# A nanobody against a valyl-tRNA synthetase modifier

The target, a valyl-tRNA synthetase modifier from Straboviridae (possibly one domain of it): MKYLIALLFVPMISIGTPMEDAINAAKYFCKEDKECIDILAIELDSSYYEGTKDSKNKNKYAALKKKETSLEDLCEKAPDSGICETYKLALMERYIAGITR

The starting nanobody, numbered sequentially along its chain: QVQLVESGGGLVQAGGSLRLSCAASGRTFGILSMGWFRQAQGKEREFVATIIRIGGGTYYTNSVKGRFTISRDDATNTVYLQMNSLKPEDTAIYYCAADRSALGLFSRQEFEADYWGQGTQVTVSS

This is the structural model for those sequences.
């Protein structure tokens, strides 16, 4: 349920390294704040790296479900739930990019 | 519900070292990104260092790079800030902060971490 439909509506061309993709995603949340960008990019790229470690898993559906569950509470206390849910989708997208490489 | 308690602050001469600790209570420690911030008298609070829960990545503000090291010990629910080669300009109250993600620590236009410690004073004499 939930986030797979949103991914179908945001098919962006990736032409950089995984870290460059993470930086570009972070800019949406951080605008021009370089410190914010760098820190969020580390978190986003870590999600990609986790996905690459799971790319050898024969049951990728189970791996995807486990990742989704690990992010379940991410936005529980967020002051802006809309922005936080968008960030959760970004984390999930980076993970999917990693597990499917 | 997480409580953060800092310790290890004090008075030290320039060139010296201190190790700050931030002990976390609560079952959510393992899913938190943690950070250290500091506030010198008369100045705004500024970022010092962070350690991201997923992957364990670290980031430091430029003025402390190479001198400070952040680490975490999941067995004791504690985050450390090892401060070496201390300078008088490092004098400040140091705060530990935590959020479920880096976004909460550095969200657009807001530093609204879910959890903050009460702070520990670090004073570096010349």
């Amino acid at each position: 349920m939930k986030y797979l439909i949103a991914l179908l509506f945001v098919p962006m061309i990736s032409i950089g390294t995984p870290m460059e993709d993470a930086i570009n995603a972070a800019k949406y949340f951080c605008k021009e704040d370089k410190e914010c960008i760098d820190i969020l990019a580390i978190e986003l790229d870590s999600s990609y790296y986790e996905g690459t470690k799971d790319s050898k898993n024969k049951n990728k559906y189970a791996a995807l479900k486990k990742k989704e569950t690990s992010l379940e509470d991410l936005c529980e206390k967020a002051p802006d739930s809309g922005i936080c849910e968008t960030y959760k989708l970004a984390l999930m997208e980076r993970y999917i990019a990693g597990i499917t490489r | 519900q997480v409580q953060l308690v800092e310790s290890g602050g004090g008075l030290v001469q320039a060139g010296g070292s201190l190790r700050l600790s931030c002990a976390a209570s609560g079952r959510t420690f393992g899913i938190l990104s943690m950070g250290w911030f500091r506030q010198a008298q008369g100045k705004e609070r500024e970022f010092v260092a962070t350690i991201i829960r997923i992957g364990g990545g670290t980031y430091y503000t430029n003025s402390v790079k190479g001198r400070f090291t952040i680490s975490r010990d999941d067995a004791t629910n504690t985050v450390y800030l090892q401060m070496n080669s201390l300078k008088p300009e490092d004098t400040a109250i140091y705060y530990c902060a935590a959020d479920r993600s880096a976004l909460g620590l550095f969200s657009r236009q807001e530093f609204e971490a879910d959890y903050w410690g009460q702070g520990t004073q670090v004073t570096v004499s010349s």

The site is mostly helical. On the target, hydrophobic Phe29, Ile39, Ile42, Leu74 and Tyr87 lie alongside acidic Glu35, Asp38 and Glu43. The nanobody meets them with all three CDR loops and framework residue Phe47.

All structures and binding changes here are computational predictions, not measurements. Each step edits the best design so far, called the incumbent.

## The CDR loops along the helices

Step 1 makes S33N in CDR1, and computed binding goes down. Ser33 hydrogen-bonds to the target's Glu43. Asparagine could do likewise, but the variant has no reliable pose, so the cause is unclear.

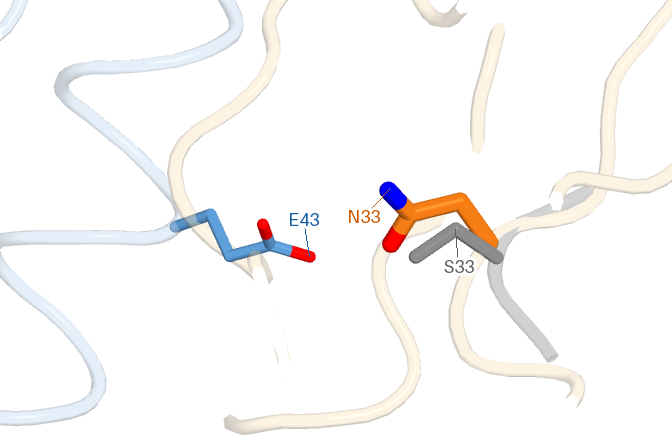
S33N near the target's Glu43, overlaid on the incumbent's pose, with the old side chain gray, the new one orange and target residues blue. These views use one predicted model apiece and draw its polar contacts as dashes; the discussion ignores those that don't recur across predictions.

Step 2, R100P in CDR3, lowers computed binding. Arg100 rests against the target's Asp73 and Leu74. Proline removes a positive charge and constrains the backbone, but the variant cannot be placed confidently enough to show whether either matters.

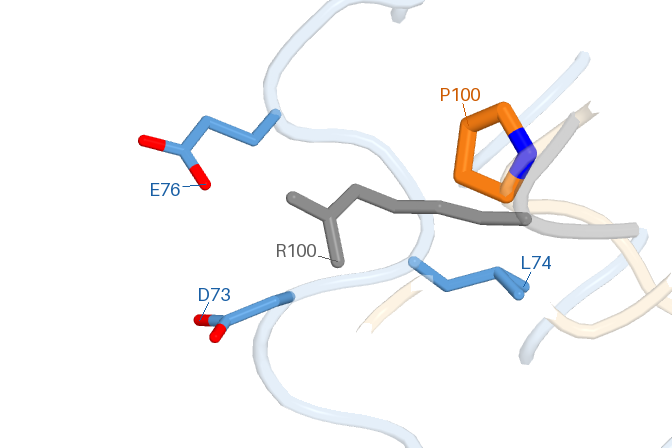
R100P overlaid on the incumbent's pose, near the target's Asp73, Leu74 and Glu76.

Step 3 combines G55S and G57N in CDR2 with D114S in CDR3, and computed binding falls. The glycines graze the target's Ser46 and Ile42, respectively, while Asp114 lies against its Lys77. Added bulk or a lost charge could be responsible; the new pose is uncertain.

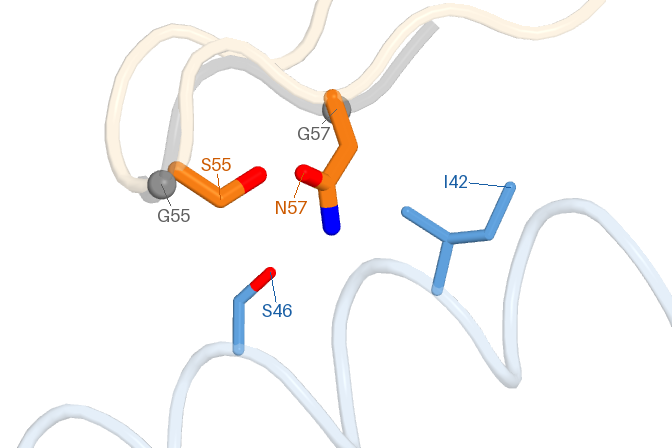
G57N and G55S overlaid on the incumbent's pose, near the target's Ile42 and Ser46.

With G55S, T58I and A102H in step 4, computed binding goes down. Gly55 and Thr58 sit at the fringe of the interface, but Ala102 in CDR3 nestles against the target's Glu43 and hydrogen-bonds to it through the backbone. Histidine may crowd that spot, although no dependable pose shows this.

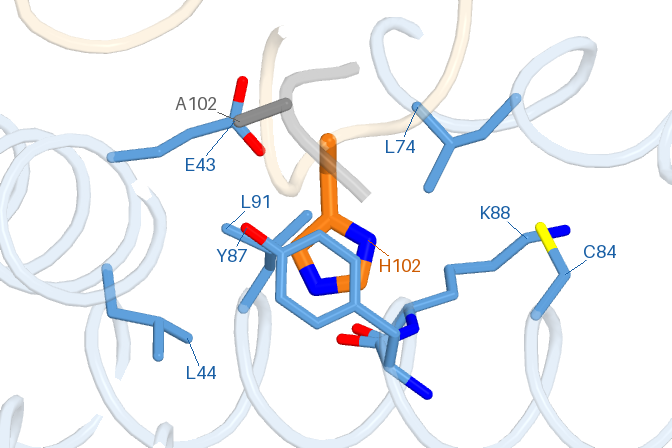
A102H overlaid on the incumbent's pose, among target residues including Glu43, Leu74 and Tyr87.

Step 5 brings T50N, Y59E and Y115H, and computed binding drops, leaving the pose unresolved. In CDR2, Thr50 contacts the target's Ile39, and Tyr59 covers its Ile39 and Ile42 while hydrogen-bonding to its Asp38. Glutamate would replace that ring with a negative charge beside an acid, a plausible cost. The nanobody's Tyr115 only brushes the target's Lys77.

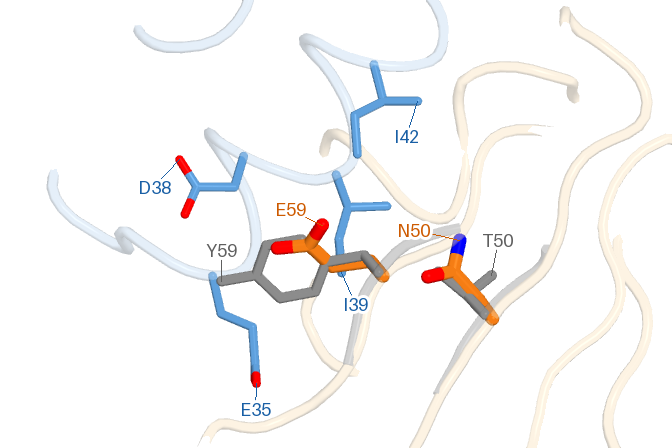
Y59E and T50N overlaid on the incumbent's pose, near the target's Glu35, Asp38, Ile39 and Ile42.

Step 6 edits CDR3 with S101M, R108D and D114W, and computed binding declines. Ser101 touches the target's Leu74 and Asp114 its Lys77; Arg108 has no regular partner. Both contacting side chains grow considerably, but without a trustworthy pose, crowding is only a guess.

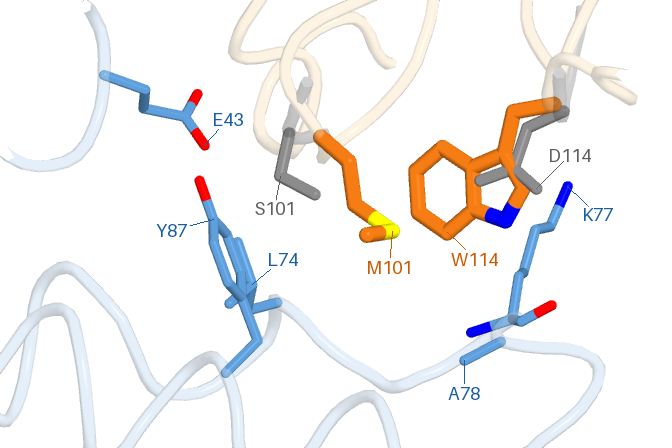
S101M and D114W overlaid on the incumbent's pose, near the target's Leu74, Lys77 and Tyr87.

For T50Y, G57Y and R108W in step 7, computed binding goes down and no clear pose emerges. Thr50 and Gly57 face the target's Ile39 and Ile42, where aromatic rings may not fit. The starting design is still the incumbent.

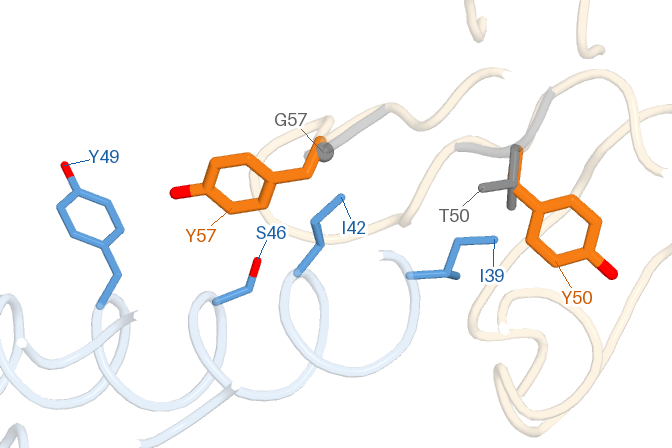
G57Y and T50Y overlaid on the incumbent's pose, near the target's Ile39, Ile42, Ser46 and Tyr49.

## Around the target's Glu43, Leu74 and Tyr87

Step 8 joins S33N, S101T and F111M, and computed binding goes up sharply. Asn33 keeps the hydrogen bond to the target's Glu43. Thr101, a methyl group larger than serine, reaches the target's Tyr87 as well as Leu74. Met111 grazes its Ile83, where phenylalanine had no steady contact. Elsewhere, Arg100 gains a hydrogen bond to the backbone of the target's Ser70, and Leu103 loses contact with its Cys84.

Since S33N alone lowered computed binding, the gain probably depends on the other edits or on the combination. All three are carried forward.

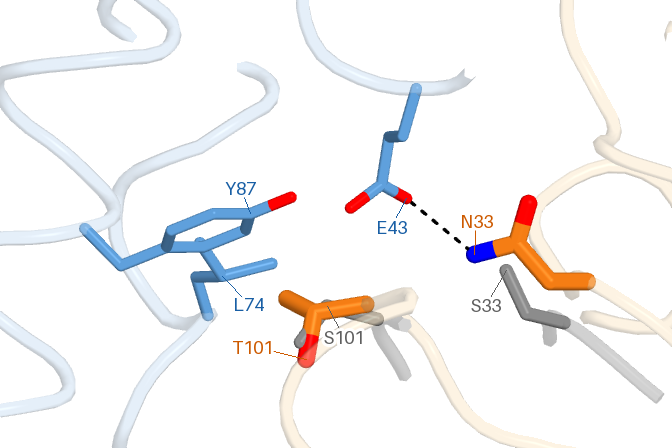
S101T and S33N with the target's Glu43, Leu74 and Tyr87.

Step 9 makes L103K, F106V and D114N in CDR3, and computed binding plunges, with no credible pose. Leu103 lies against the target's Phe29 and Tyr87, a hydrophobic setting likely to disfavor lysine's charge. Valine may also fall short of the target's Glu35, Cys36 and Ile39, which Phe106 covers, and Asn114 removes a charge near its Lys77.

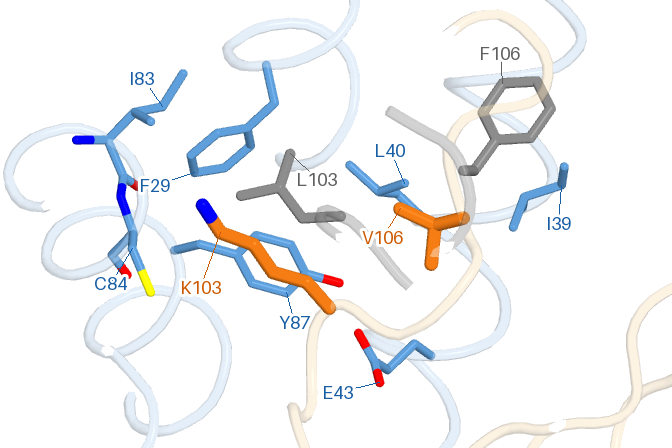
F106V and L103K overlaid on the incumbent's pose, near the target's Phe29, Ile39 and Tyr87.

Under N33Y, G57H and F106L in step 10, computed binding goes far down. Asn33 bonds to the target's Glu43, Gly57 skims its Ile42, and Phe106 sits over its Cys36 and Ile39. Two small residues acquire rings while a third position loses one. The pose is doubtful, and no single edit can be blamed.

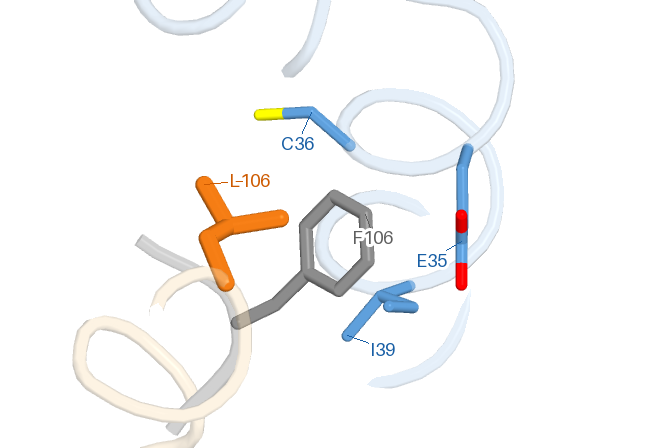
F106L with the target's Glu35, Cys36 and Ile39.

## CDR2 and its neighbors in CDR3

Step 11 combines I54E, G56A and R100P, and computed binding rises. Glu54 gives up isoleucine's packing and backbone hydrogen bond with the target's Ser46 and sits near its like-charged Glu50. Ala56 newly brushes the target's Ile42 and Ser46. Pro100 keeps contact with the target's Leu74 but forfeits arginine's Ser70 hydrogen bond and Asp73 salt bridge.

These losses do not explain a gain. The compensation may lie elsewhere: the nanobody's Arg53 now forms a salt bridge with the target's Glu43, and Met111 meets its Ala78. The variant becomes the incumbent, including the proline that lowered computed binding alone in step 2.

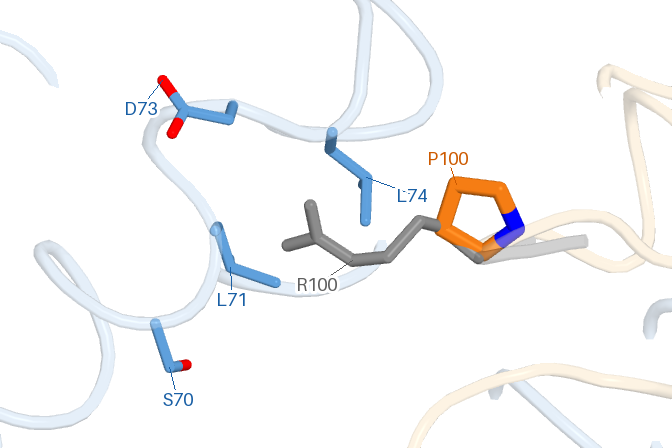
R100P with the target's Ser70, Leu71, Asp73 and Leu74.

Step 12 tries G57L alone, and computed binding falls steeply. Leucine packs against the target's Ile42, which glycine only skimmed, and Ala102 gains contact with its Ile39. However, Arg53 loses its salt bridge to the target's Glu43, along with an unfavorable approach to its Lys67. The added bulk may shift CDR2, costing more than the new packing returns.

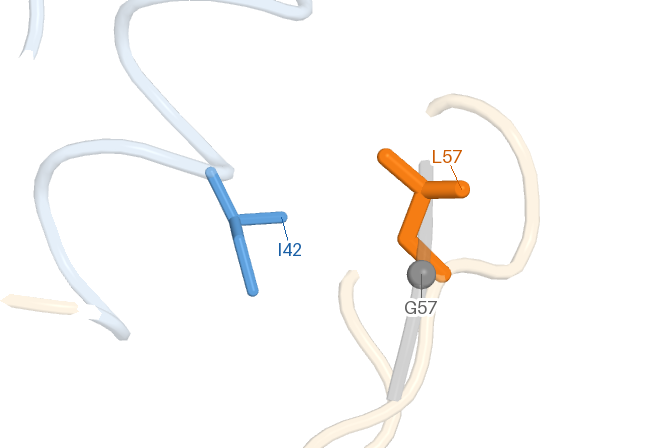
G57L beside the target's Ile42.

R53K, T101R and L103F make up step 13, and computed binding drops heavily, with no convincing pose. Lysine keeps Arg53's charge but may not reproduce its bridge to the target's Glu43. Arg101 puts a long, charged chain where threonine fits the target's Leu74 and Tyr87, and Phe103 adds bulk by its Phe29, Leu40 and Tyr87. Any of these could contribute.

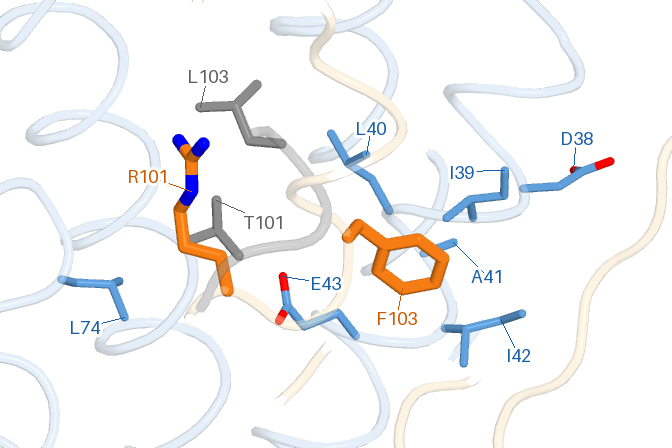
L103F and T101R overlaid on the incumbent's pose, near the target's Ile39, Leu40, Glu43 and Leu74.

## The CDR3 face

Step 14 isolates F106L, and computed binding goes up. In the incumbent, Phe106 packs against only the target's Ile39; leucine engages its Cys36 too, although Met111 loses contact with its Ala78. The smaller, branched side chain may fit this helix better. The edit is kept, and the result suggests that step 10 suffered from its other edits or its different background.

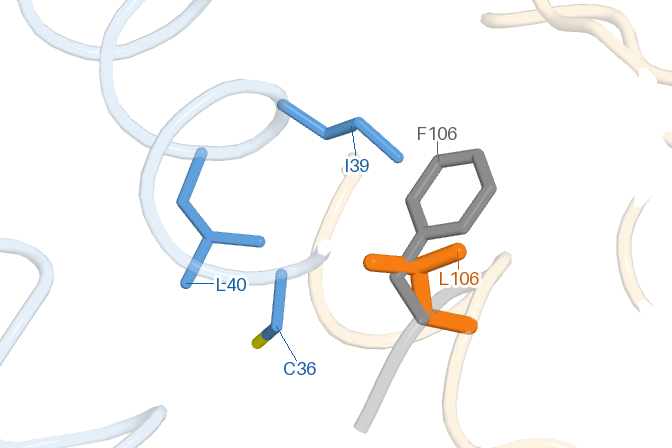
F106L with the target's Cys36, Ile39 and Leu40.

Step 15, Y115W, leaves computed binding essentially level. Tyr115 leans on the target's Lys77, whereas tryptophan finds no lasting partner, so that contact probably contributes little. The incumbent stays.

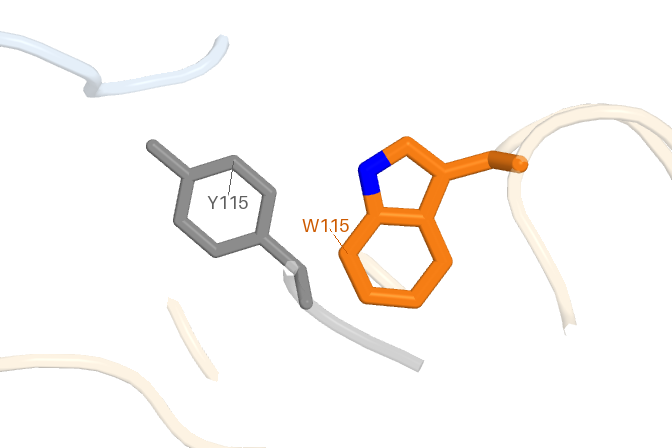
Y115W, with the old binder overlaid on the new pose and no target residue close enough to draw.

With L103F alone in step 16, computed binding goes down. Phenylalanine meets the same target residues as leucine (Phe29, Leu40, Ile83 and Tyr87), and the nanobody's Glu112 gains contact with the target's Pro79. The contacts do not explain the decline, though a rigid ring may fit less comfortably. Leu103 is retained.

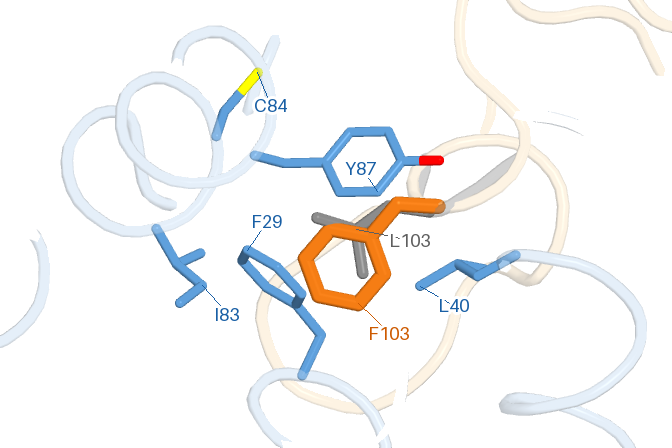
L103F among the target's Phe29, Leu40, Ile83, Cys84 and Tyr87.

## What the target favors

The best design comes from step 14 and carries S33N, I54E, G56A, R100P, S101T, F106L and F111M. Its interface is confidently predicted, and its computed binding is far above the start's.

Its sequence: QVQLVESGGGLVQAGGSLRLSCAASGRTFGILNMGWFRQAQGKEREFVATIIREGAGTYYTNSVKGRFTISRDDATNTVYLQMNSLKPEDTAIYYCAADPTALGLLSRQEMEADYWGQGTQVTVSS

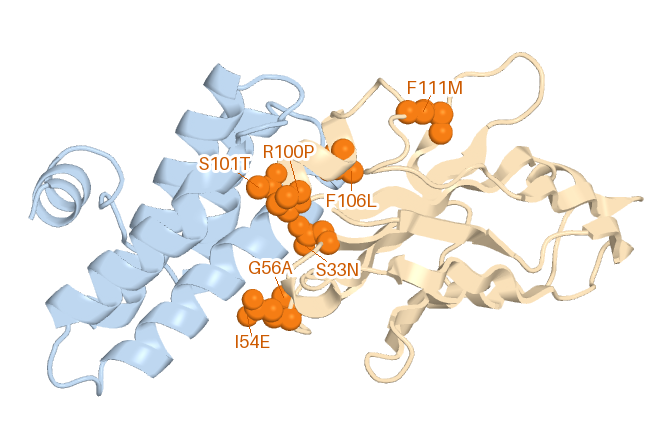
The final complex, with the target pale blue, the binder pale orange and side chains that differ from the start as orange spheres.

The predictions favor modestly sized side chains in CDR3. Leucine outperforms phenylalanine both at 103, against the target's Phe29, Leu40, Ile83 and Tyr87, and at 106, against its Cys36 and Ile39. Pro100 and Thr101 cover the target's Leu74, though each arrived in a group of edits.

The modelled interface also surrounds the target's Glu43 with partners: the nanobody's Asn33, Arg53 and Ala102 backbone. Phe47, Thr50, Ile52 and Tyr59 cover the target's Ile39 and Ile42 between them, while Tyr59 and Thr61 hydrogen-bond to its Asp38 and Glu35, respectively.

The clearest thing to avoid is bulk at nanobody position 57, where every replacement for glycine comes with lower computed binding. Grouped edits suggest, less firmly, avoiding large side chains at 33, 50, 101 and 102, an acid at 59 and a positive charge at 103.